Side-chain replacements in an antibody Fv modelled against FliW

The starting design was an antibody Fv that sat against the flagellar assembly factor FliW from Bacillales. Its heavy and light chains closed around a FliW loop and the helical residues following it, while CDR-H3 reached a neighboring hydrophobic patch.

FliW sequence: MQIETKFHGSLEIKDTDKWSFPKGLPGFEEEKEFTLLPIEGNDIFQVLQSTKTPAVAFIVANPYTLIDDYSFDIDEPTIELLGIQNPEDIMVLGVVSLKQPFENSTINLQAPLIFQLNNRKAKQMILNDNRFDIRQPIGKGGN

Starting design: VH: QVQLVQSGAEVKKPGASVKVSCKAFGYTFTDYYIHWVRQAPGQGLEWVGWIDPEDGTTNYAQKFQGRVTMTRDTSISTAYMELSRLRSDDTAVYYCARFQIVPEGEEIWGQGTMVTVSS VL: DIQMTQSPSSVSASVGDRVTIACRASESVSNLLNWYQQRPGKAPQLLIYAASNLESGVPSRFSGSGSGTDFTLTINSLQPEDFATYYCQQLYLSPSTFGGGTKLEIK

The predicted pose of the binder on its target:
């Protein structure tokens, strides 16, 4: 299918490249379908792109490669919604705010994105944990 | 179409202030820093500072600290740079710019605003 | 602050020549270095981003290389429209400093 994107112009994607967000995202509850797009020359960051709304796109990264000691329990509603049975069923990404200069870039650790690899469903889970920042630095001087 | 449009040329006397505007079109204004860069006649590019339109946070080059104030009005997608206590060596073209944050994105410069400081 | 040193400050060359411009950072900026072309009376235009990536619409005779502290802009088969001043800029830390510029004059 052909989609329009925020950064990548017009693209063709397969149905198997789609991610279903049955509850949407907080603040974007009507956005139920996304795809992950690569960023040229960079294997750390990706773009989570709405397949329906070109202007709705989020930069994302694996928080475990960027932040030491990040861990949390997945809540029961999320386990049930996504059909999670094993830790290996899931992939976790965090929403990134990239800035120029790069030193001001951050990742949201309070609201991880949980992707179920077997059924391609996903959800943004809101943590109730004061240890984690919405704007955790990922540039020089942060961790 | 994504663009940055700046206010017109200004002529000021030493000691006065100038306020340059930069209006954003065609993108979500709060997603990108606005940088200000100046260029005196026959000289190179000099970074002045940036503003984050989302929360109004700023960072200024040390040379301008205490004389520059960057602000924005998100309701009209407009950033401002005010430079006070003007000197003749502040005569320059002042640019606003939105720098590219991903390779697939787009970098945009305003057309520049000539500020002339003369007695 | 990160100092950006460009060399040479000016160069004269003929149409068809290969020109190389260097930019050195006082400390590592990773690959977060841009190259700009500025023609007289115009705003700077982005040529190369992230050290080596060609901006859309820029002719393939332009290329960039380097990482860390040492960077190079190369123009193959110089054309008359390439008469301009060229700047590097680092985008790793504030202040996002520019190099001093290289004026390219066509003989």
């Amino acid at each position: 299918m052909q989609i329009e994107t925020k950064f990548h112009g017009s693209l063709e994607i397969k149905d198997t490249d789609k991610w279903s967000f049955p509850k949407g995202l907080p603040g974007f509850e009507e956005e139920k379908e996304f795809t992950l797009l690569p960023i040229e020359g960079n294997d750390i960051f990706q773009v989570l792109q709405s397949t329906k709304t070109p202007a709705v796109a989020f930069i994302v990264a694996n928080p475990y490669t960027l932040i030491d000691d990040y861990s949390f329990d997945i809540d029961e509603p999320t386990i049930e919604l996504l059909g999670i049975q094993n830790p290996e069923d899931i992939m976790v990404l965090g929403v990134v705010s990239l800035k120029q200069p790069f030193e001001n870039s951050t990742i949201n650790l309070q609201a991880p994105l949980i992707f179920q690899l077997n059924n391609r469903k996903a959800k943004q889970m809101i943590l109730n944990d004061n240890r984690f920042d919405i704007r955790q630095p990922i540039g020089k001087g942060g961790n | 179409q994504v663009q940055l449009v700046q206010s017109g040329a200004e002529v000021k006397k030493p000691g006065a202030s100038v306020k340059v505007s930069c209006k954003a079109f065609g993108y979500t204004f709060t997603d990108y820093y606005i940088h200000w860069v100046r260029q005196a006649p026959g000289q190179g590019l000099e970074w002045v500072g940036w503003i984050d339109p989302e929360d109004g946070t700023t960072n200024y080059a040390q040379k301008f600290q205490g004389r520059v104030t960057m602000t924005r009005d998100t309701s009209i997608s407009t950033a401002y740079m005010e430079l006070s206590r003007l000197r003749s060596d502040d005569t320059a073209v002042y640019y606003c710019a939105r720098f590219q944050i991903v390779p697939e994105g787009e970098e945009i410069w305003g057309q520049g605003t000539m500020v002339t400081v003369s007695s | 602050d990160i100092q950006m040193t460009q060399s040479p400050s000016s160069v004269s060359a003929s149409v068809g020549d290969r020109v190389t411009i260097a930019c050195r950072a006082s400390e590592s900026v990773s690959n977060l270095l841009n190259w700009y072309q500025q023609r007289p009376g115009k705003a700077p235009q982005l040529l190369i981003y992230a050290a080596s990536n060609l901006e859309s619409g820029v002719p393939s005779r332009f290329s960039g290389s380097g990482s860390g502290t040492d960077f190079t802009l190369t123009i193959n088969s110089l054309q008359p429209e390439d008469f301009a001043t060229y700047y590097c800029q680092q985008l790793y830390l504030s202040p996002s400093t520019f190099g001093g510029g290289t004026k390219l004059e066509i003989k």

Every structure here, and every gain, loss or lack of change, was computed rather than measured. Binder residues carry H: or L: for the heavy or light chain and are numbered sequentially along each; unprefixed residues belong to FliW.

At the start, H:Tyr33, H:His35, CDR-H3 and CDR-L3 surrounded the FliW stretch from Lys99 to Asn104, and H:Val102 lay against Phe7, Ile39 and Ile59. Each mutant was compared with the parent sequence, meaning the best design up to that point.

With L:p.Tyr92Leu, computed binding went up, and the mutant became the parent sequence. The CDR-L3 tyrosine had rested against Phe102 and Lys140. Leucine gave up both contacts but kept the main-chain hydrogen bond with Glu103, suggesting that the backbone mattered more here than the ring. The contacts alone did not explain the gain.

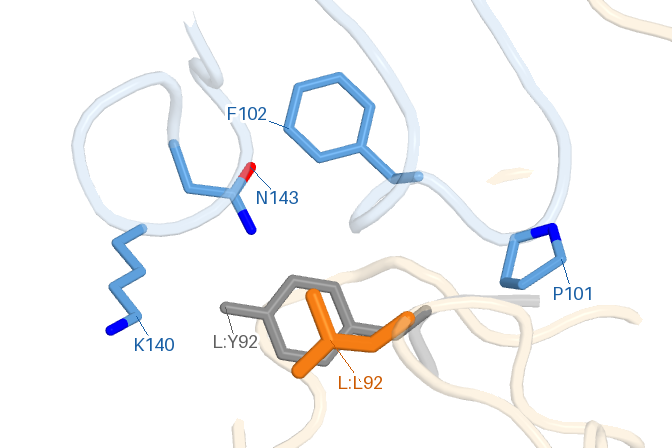
L:p.Tyr92Leu, with the old side chain in gray, the new one in orange, and FliW Pro101, Phe102, Lys140 and Asn143 in blue. In every panel, a dashed line is a polar contact in that particular model; the text follows the consensus of the predictions, so the two can differ.

L:p.Ser94Tyr sent computed binding sharply down and was discarded. This CDR-L3 serine had hydrogen-bonded to Glu103 through both backbone and side chain, whereas the tyrosine mutant could not be placed reliably on FliW. A large ring probably did not fit where the loop approached the target so closely.

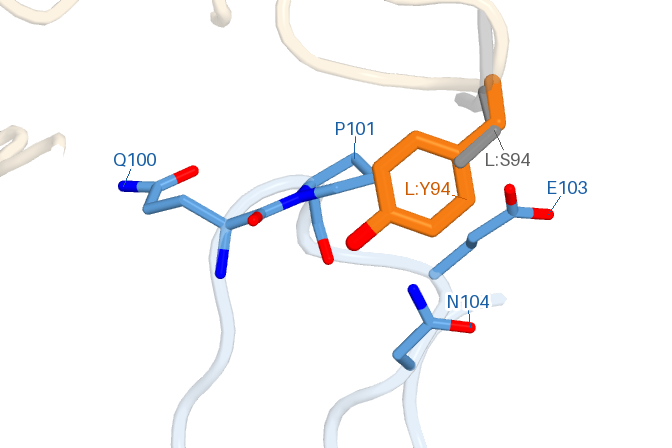
L:p.Ser94Tyr superimposed on the parent's pose, near FliW Gln100, Pro101, Glu103 and Asn104.

L:p.Leu93Lys was computed to be favorable and was carried forward. Lysine lay against Glu103, as leucine had, while neighboring L:Ser94 lost its side-chain hydrogen bond to that residue. A positive charge in CDR-L3 may have suited the acidic glutamate, although no salt bridge appeared.

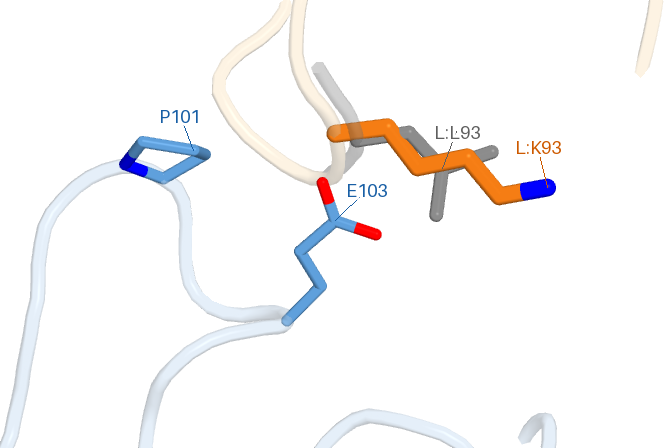
L:p.Leu93Lys beside FliW Pro101 and Glu103.

The CDR-H3 mutant H:p.Gly105Tyr was expected to be a weaker binder and was not kept. Glycine had only grazed Phe7, while tyrosine reached Phe7, Ile59 and Leu98. Other contacts shifted: H:Glu54 gained a salt bridge to Arg135, but H:Asp31 lost its bridge to Lys6 and H:Ile101 left Leu98. The added bulk may have disturbed its surroundings more than the new contacts could repay.

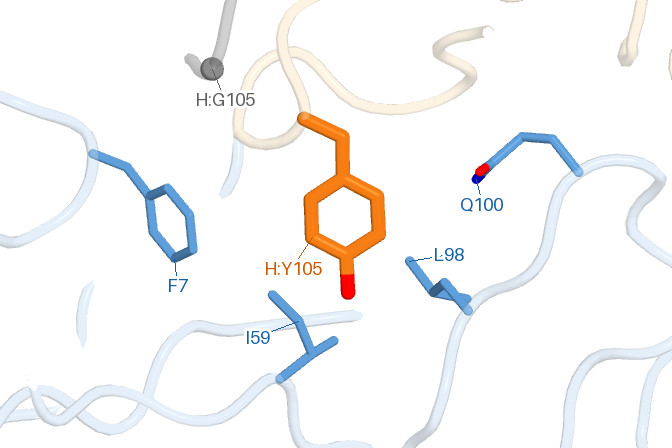
H:p.Gly105Tyr with FliW Phe7, Ile59, Leu98 and Gln100.

Computed binding went down with H:p.Tyr33Thr, so tyrosine stayed in CDR-H1. It had covered Lys99, Gln100 and Pro101 and hydrogen-bonded to Asn104, whereas the short threonine reached only Lys99. New contacts nearby, including a salt bridge from H:Asp52 to Lys99, apparently could not replace the broad ring and its hydroxyl.

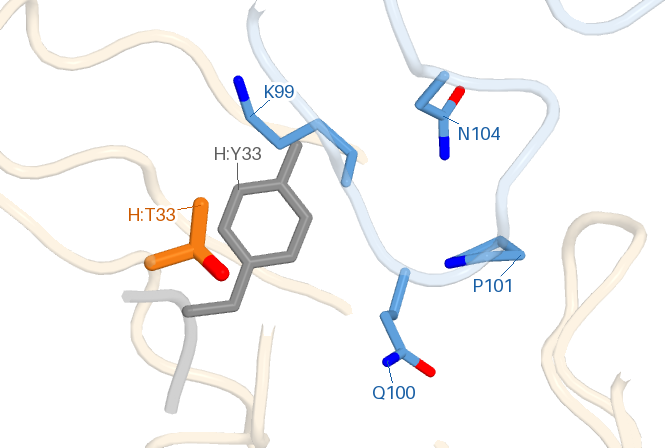
H:p.Tyr33Thr near FliW Lys99, Gln100, Pro101 and Asn104.

L:p.Leu91Ser raised computed binding and entered the parent sequence. Serine preserved the main-chain hydrogen bond between CDR-L3 and Phe102 and added contact with Gln100. CDR-H3 also resettled: H:Pro103 gained Phe7 and Ile59 while leaving Glu40, H:Glu104 gained Ile59, and H:Val102 left Phe7. The smaller side chain may have allowed a better overall fit, even though the salt bridge from H:Asp31 to Lys6 was lost.

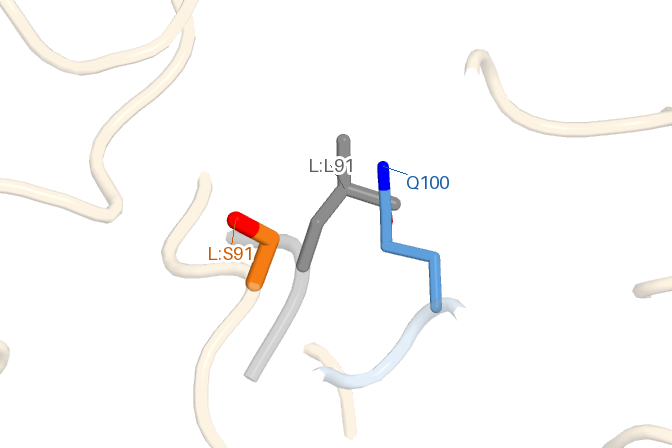
L:p.Leu91Ser next to FliW Gln100.

L:p.Leu92Phe was computed to be unfavorable, and leucine was retained. Phenylalanine added contacts with Phe102 and Gly142 and a main-chain hydrogen bond with Phe102, but the backbone of H:Gln100 lost its bond to FliW Gln100. Leucine had now outperformed both tyrosine and phenylalanine, suggesting that an aromatic ring suited this position poorly despite touching more of the target.

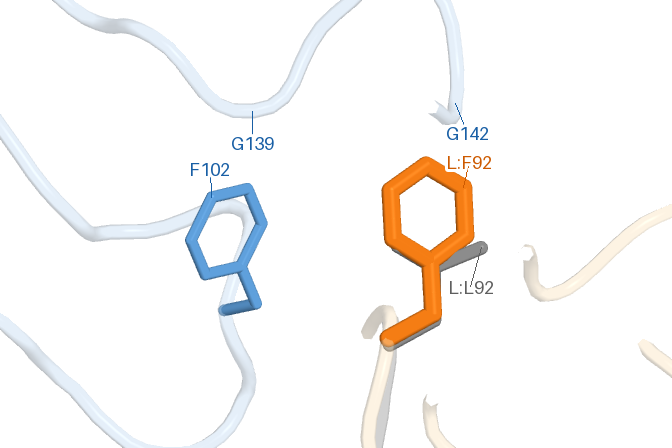
L:p.Leu92Phe with FliW Phe102, Gly139 and Gly142.

H:p.Val102Gly gave a mutant expected to be a much weaker binder, which was set aside. By then this CDR-H3 valine only brushed Ile39 and Leu98, and glycine made no lasting contact. So little lost surface hardly explained the drop. The branched valine may have supported a loop shape that flexible glycine could not hold.

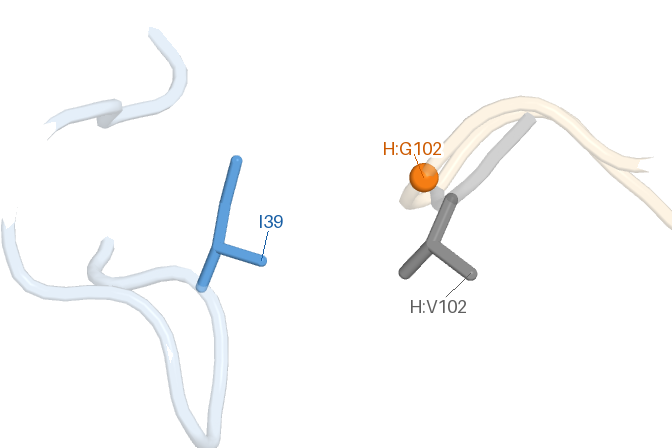
H:p.Val102Gly beside FliW Ile39.

With L:p.Ser91Asp, computed binding fell, and serine remained. Aspartate kept the contact with Gln100 and the main-chain bond with Phe102, and even added a hydrogen bond to Gln100. The cost of partly burying a charge may have outweighed that bond. Together with the earlier leucine, this pointed to a preference for a small, neutral side chain.

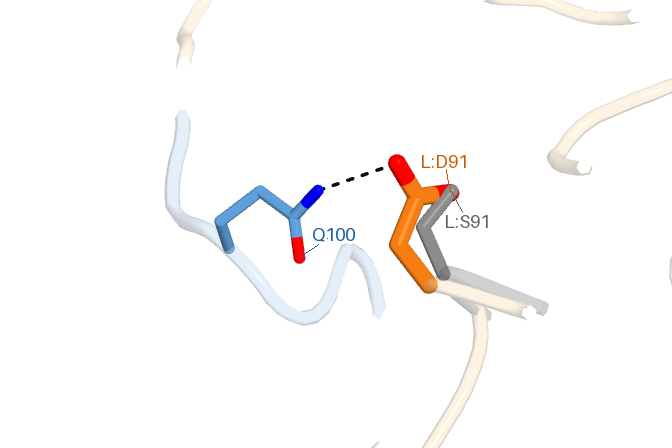
L:p.Ser91Asp near FliW Gln100.

L:p.Asn34Gln, in CDR-L1, was computed to be strongly unfavorable and was dropped. Both amides made only marginal contact with Gln100, but CDR-H3 changed its grip. H:Pro103 lost Phe7 and Ile59 to H:Val102, and H:Glu104 traded Ile59 for His8. The extra methylene group probably acted indirectly, by nudging the heavy-chain loop.

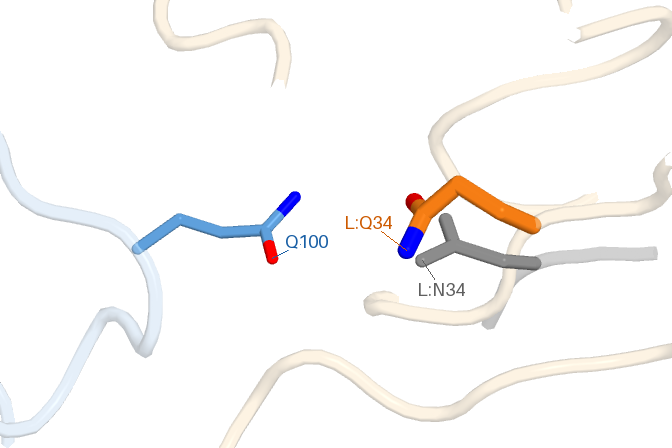
L:p.Asn34Gln shown with FliW Gln100.

The mutant H:p.Ile101Val was expected to bind more weakly, leaving the parent sequence unchanged. Valine still met Leu98 and Lys99, but farther along CDR-H3, H:Glu104 lost contact with Ile59. The additional carbon of isoleucine may have filled this space better and helped seat the loop.

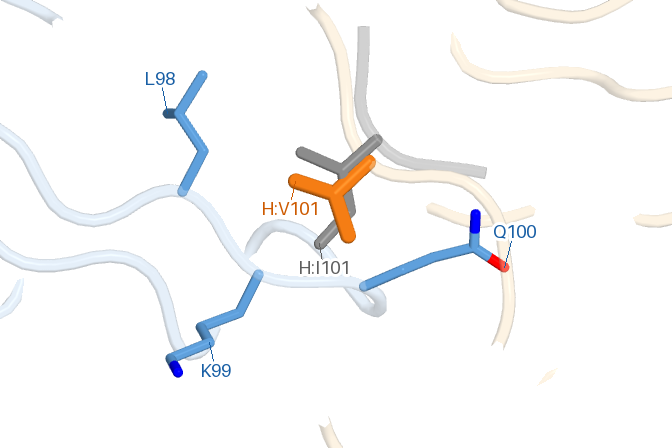
H:p.Ile101Val alongside FliW Leu98, Lys99 and Gln100.

With H:p.His35Phe, computed binding went far down, and the replacement was rejected. The CDR-H1 histidine had hydrogen-bonded to the backbone of Gln100, and no dependable arrangement of the complex emerged with phenylalanine. Its larger, nonpolar ring cannot make that bond and may also have crowded the FliW loop.

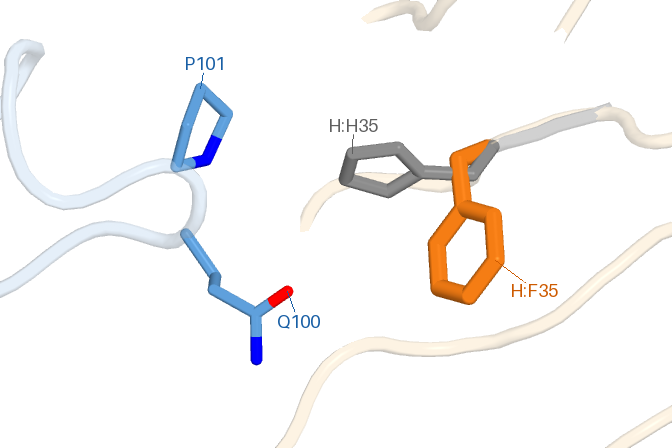
H:p.His35Phe superimposed on the parent's pose, beside FliW Gln100 and Pro101.

L:p.Asn53Ala left computed binding essentially unchanged and was not adopted. This CDR-L2 asparagine had just skimmed Gly41, and alanine had no persistent partner. Although L:Ser91 lost its contact with Gln100, L:Asn53 appeared to contribute little from the rim of the interface.

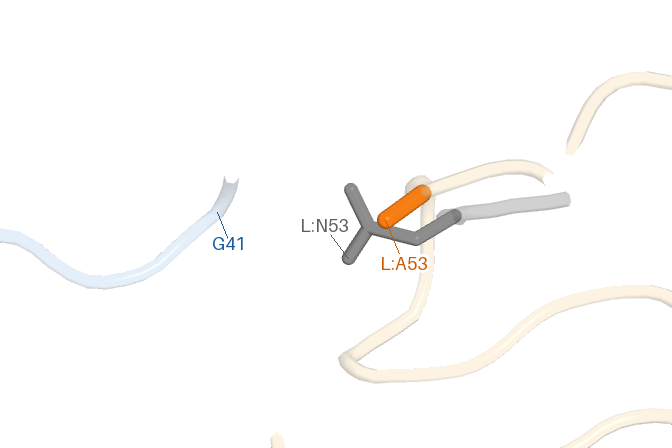
L:p.Asn53Ala near FliW Gly41.

In CDR-H2, H:p.Trp50Ser was computed to be unfavorable, so tryptophan was kept. It had touched Pro101 and Asn104 only lightly. Serine made no consistent contact, and H:Tyr33 lost its hold on Pro101, suggesting that the large indole ring had helped position that tyrosine.

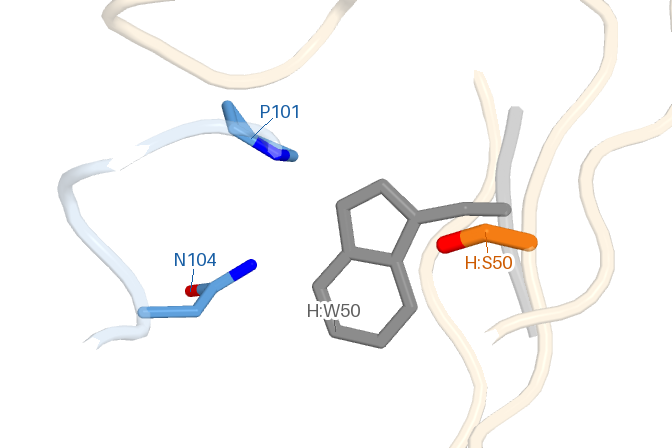
H:p.Trp50Ser with FliW Pro101 and Asn104.

H:p.Glu104Leu lowered computed binding and was not carried forward. Leucine lay against Phe7 and Ile59 just as glutamate had, but H:Pro103 lost both residues, and the backbone bond from H:Gln100 to FliW Gln100 disappeared. A hydrophobic side chain matched the patch chemically, yet its branched shape may have displaced the rest of CDR-H3.

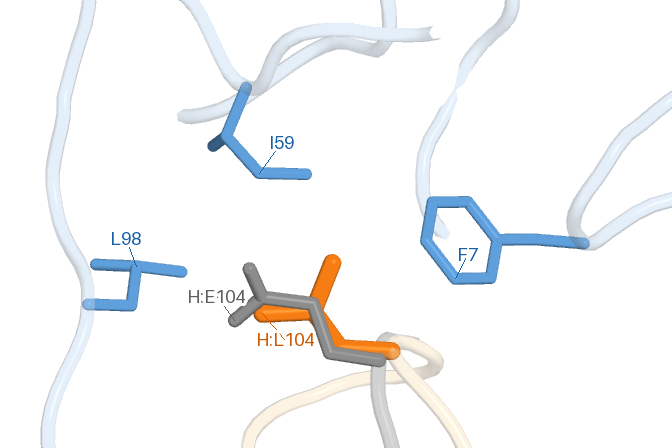
H:p.Glu104Leu beside FliW Phe7, Ile59 and Leu98.

H:p.Pro103Leu brought a large fall in computed binding, and proline stayed. It had fitted against Phe7, Ile39 and Ile59. Leucine kept only the first two, and H:Glu104 lost Phe7. A new salt bridge from H:Glu54 to Arg135 did not make up the difference, perhaps because the compact proline ring both filled the patch and stiffened the loop.

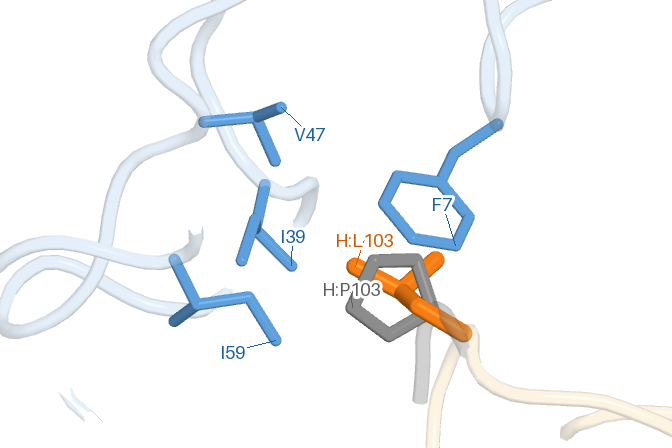
H:p.Pro103Leu with FliW Phe7, Ile39, Val47 and Ile59.

H:p.Glu104Asp was expected to give a far weaker binder and was discarded. Glutamate had lain along Phe7 and Ile59, while the shorter aspartate scarcely reached Phe7. Since neither the same charge nor the hydrophobic leucine could substitute, the position probably needed enough length to cover the patch while holding a polar end clear of it.

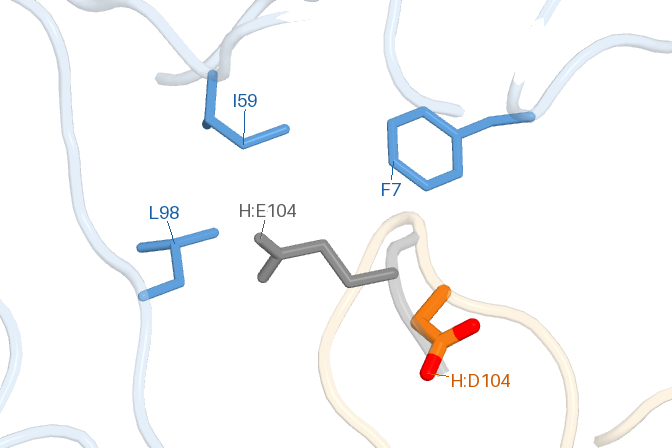
H:p.Glu104Asp near FliW Phe7, Ile59 and Leu98.

The best design overall combined L:p.Leu91Ser, L:p.Tyr92Leu and L:p.Leu93Lys with the original heavy chain. It was expected to be a much stronger binder than the starting design, and its interface was predicted with moderate confidence.

Final design: VH: QVQLVQSGAEVKKPGASVKVSCKAFGYTFTDYYIHWVRQAPGQGLEWVGWIDPEDGTTNYAQKFQGRVTMTRDTSISTAYMELSRLRSDDTAVYYCARFQIVPEGEEIWGQGTMVTVSS VL: DIQMTQSPSSVSASVGDRVTIACRASESVSNLLNWYQQRPGKAPQLLIYAASNLESGVPSRFSGSGSGTDFTLTINSLQPEDFATYYCQQSLKSPSTFGGGTKLEIK

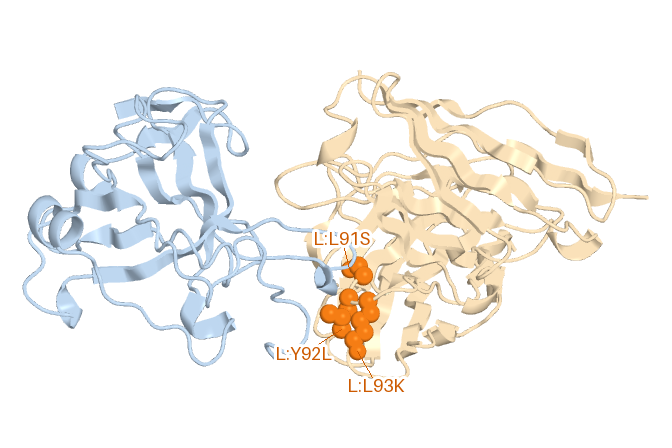
The whole final complex, with FliW in pale blue, the Fv in pale orange, and side chains that differ from the start as orange spheres.

The predictions favored a binder that held FliW from Leu98 to Asn104, largely through hydrogen bonds involving the backbone. In CDR-L3 they preferred small, neutral L:Ser91, aliphatic L:Leu92, basic L:Lys93 beside Glu103, and small L:Ser94. On the heavy chain they called for the broad rings of H:Tyr33 and H:Trp50, the hydrogen bond of H:His35, and H:Ile101 against Leu98 and Lys99. The patch of Phe7, Ile39 and Ile59 was best covered by compact H:Pro103 and long H:Glu104, probably supported by H:Val102. The predictions argued against aromatic rings in place of L:Leu92, L:Ser94 or H:Gly105, an acid in place of L:Ser91, lengthening L:Asn34, and shortening the contacting side chains of CDR-H3.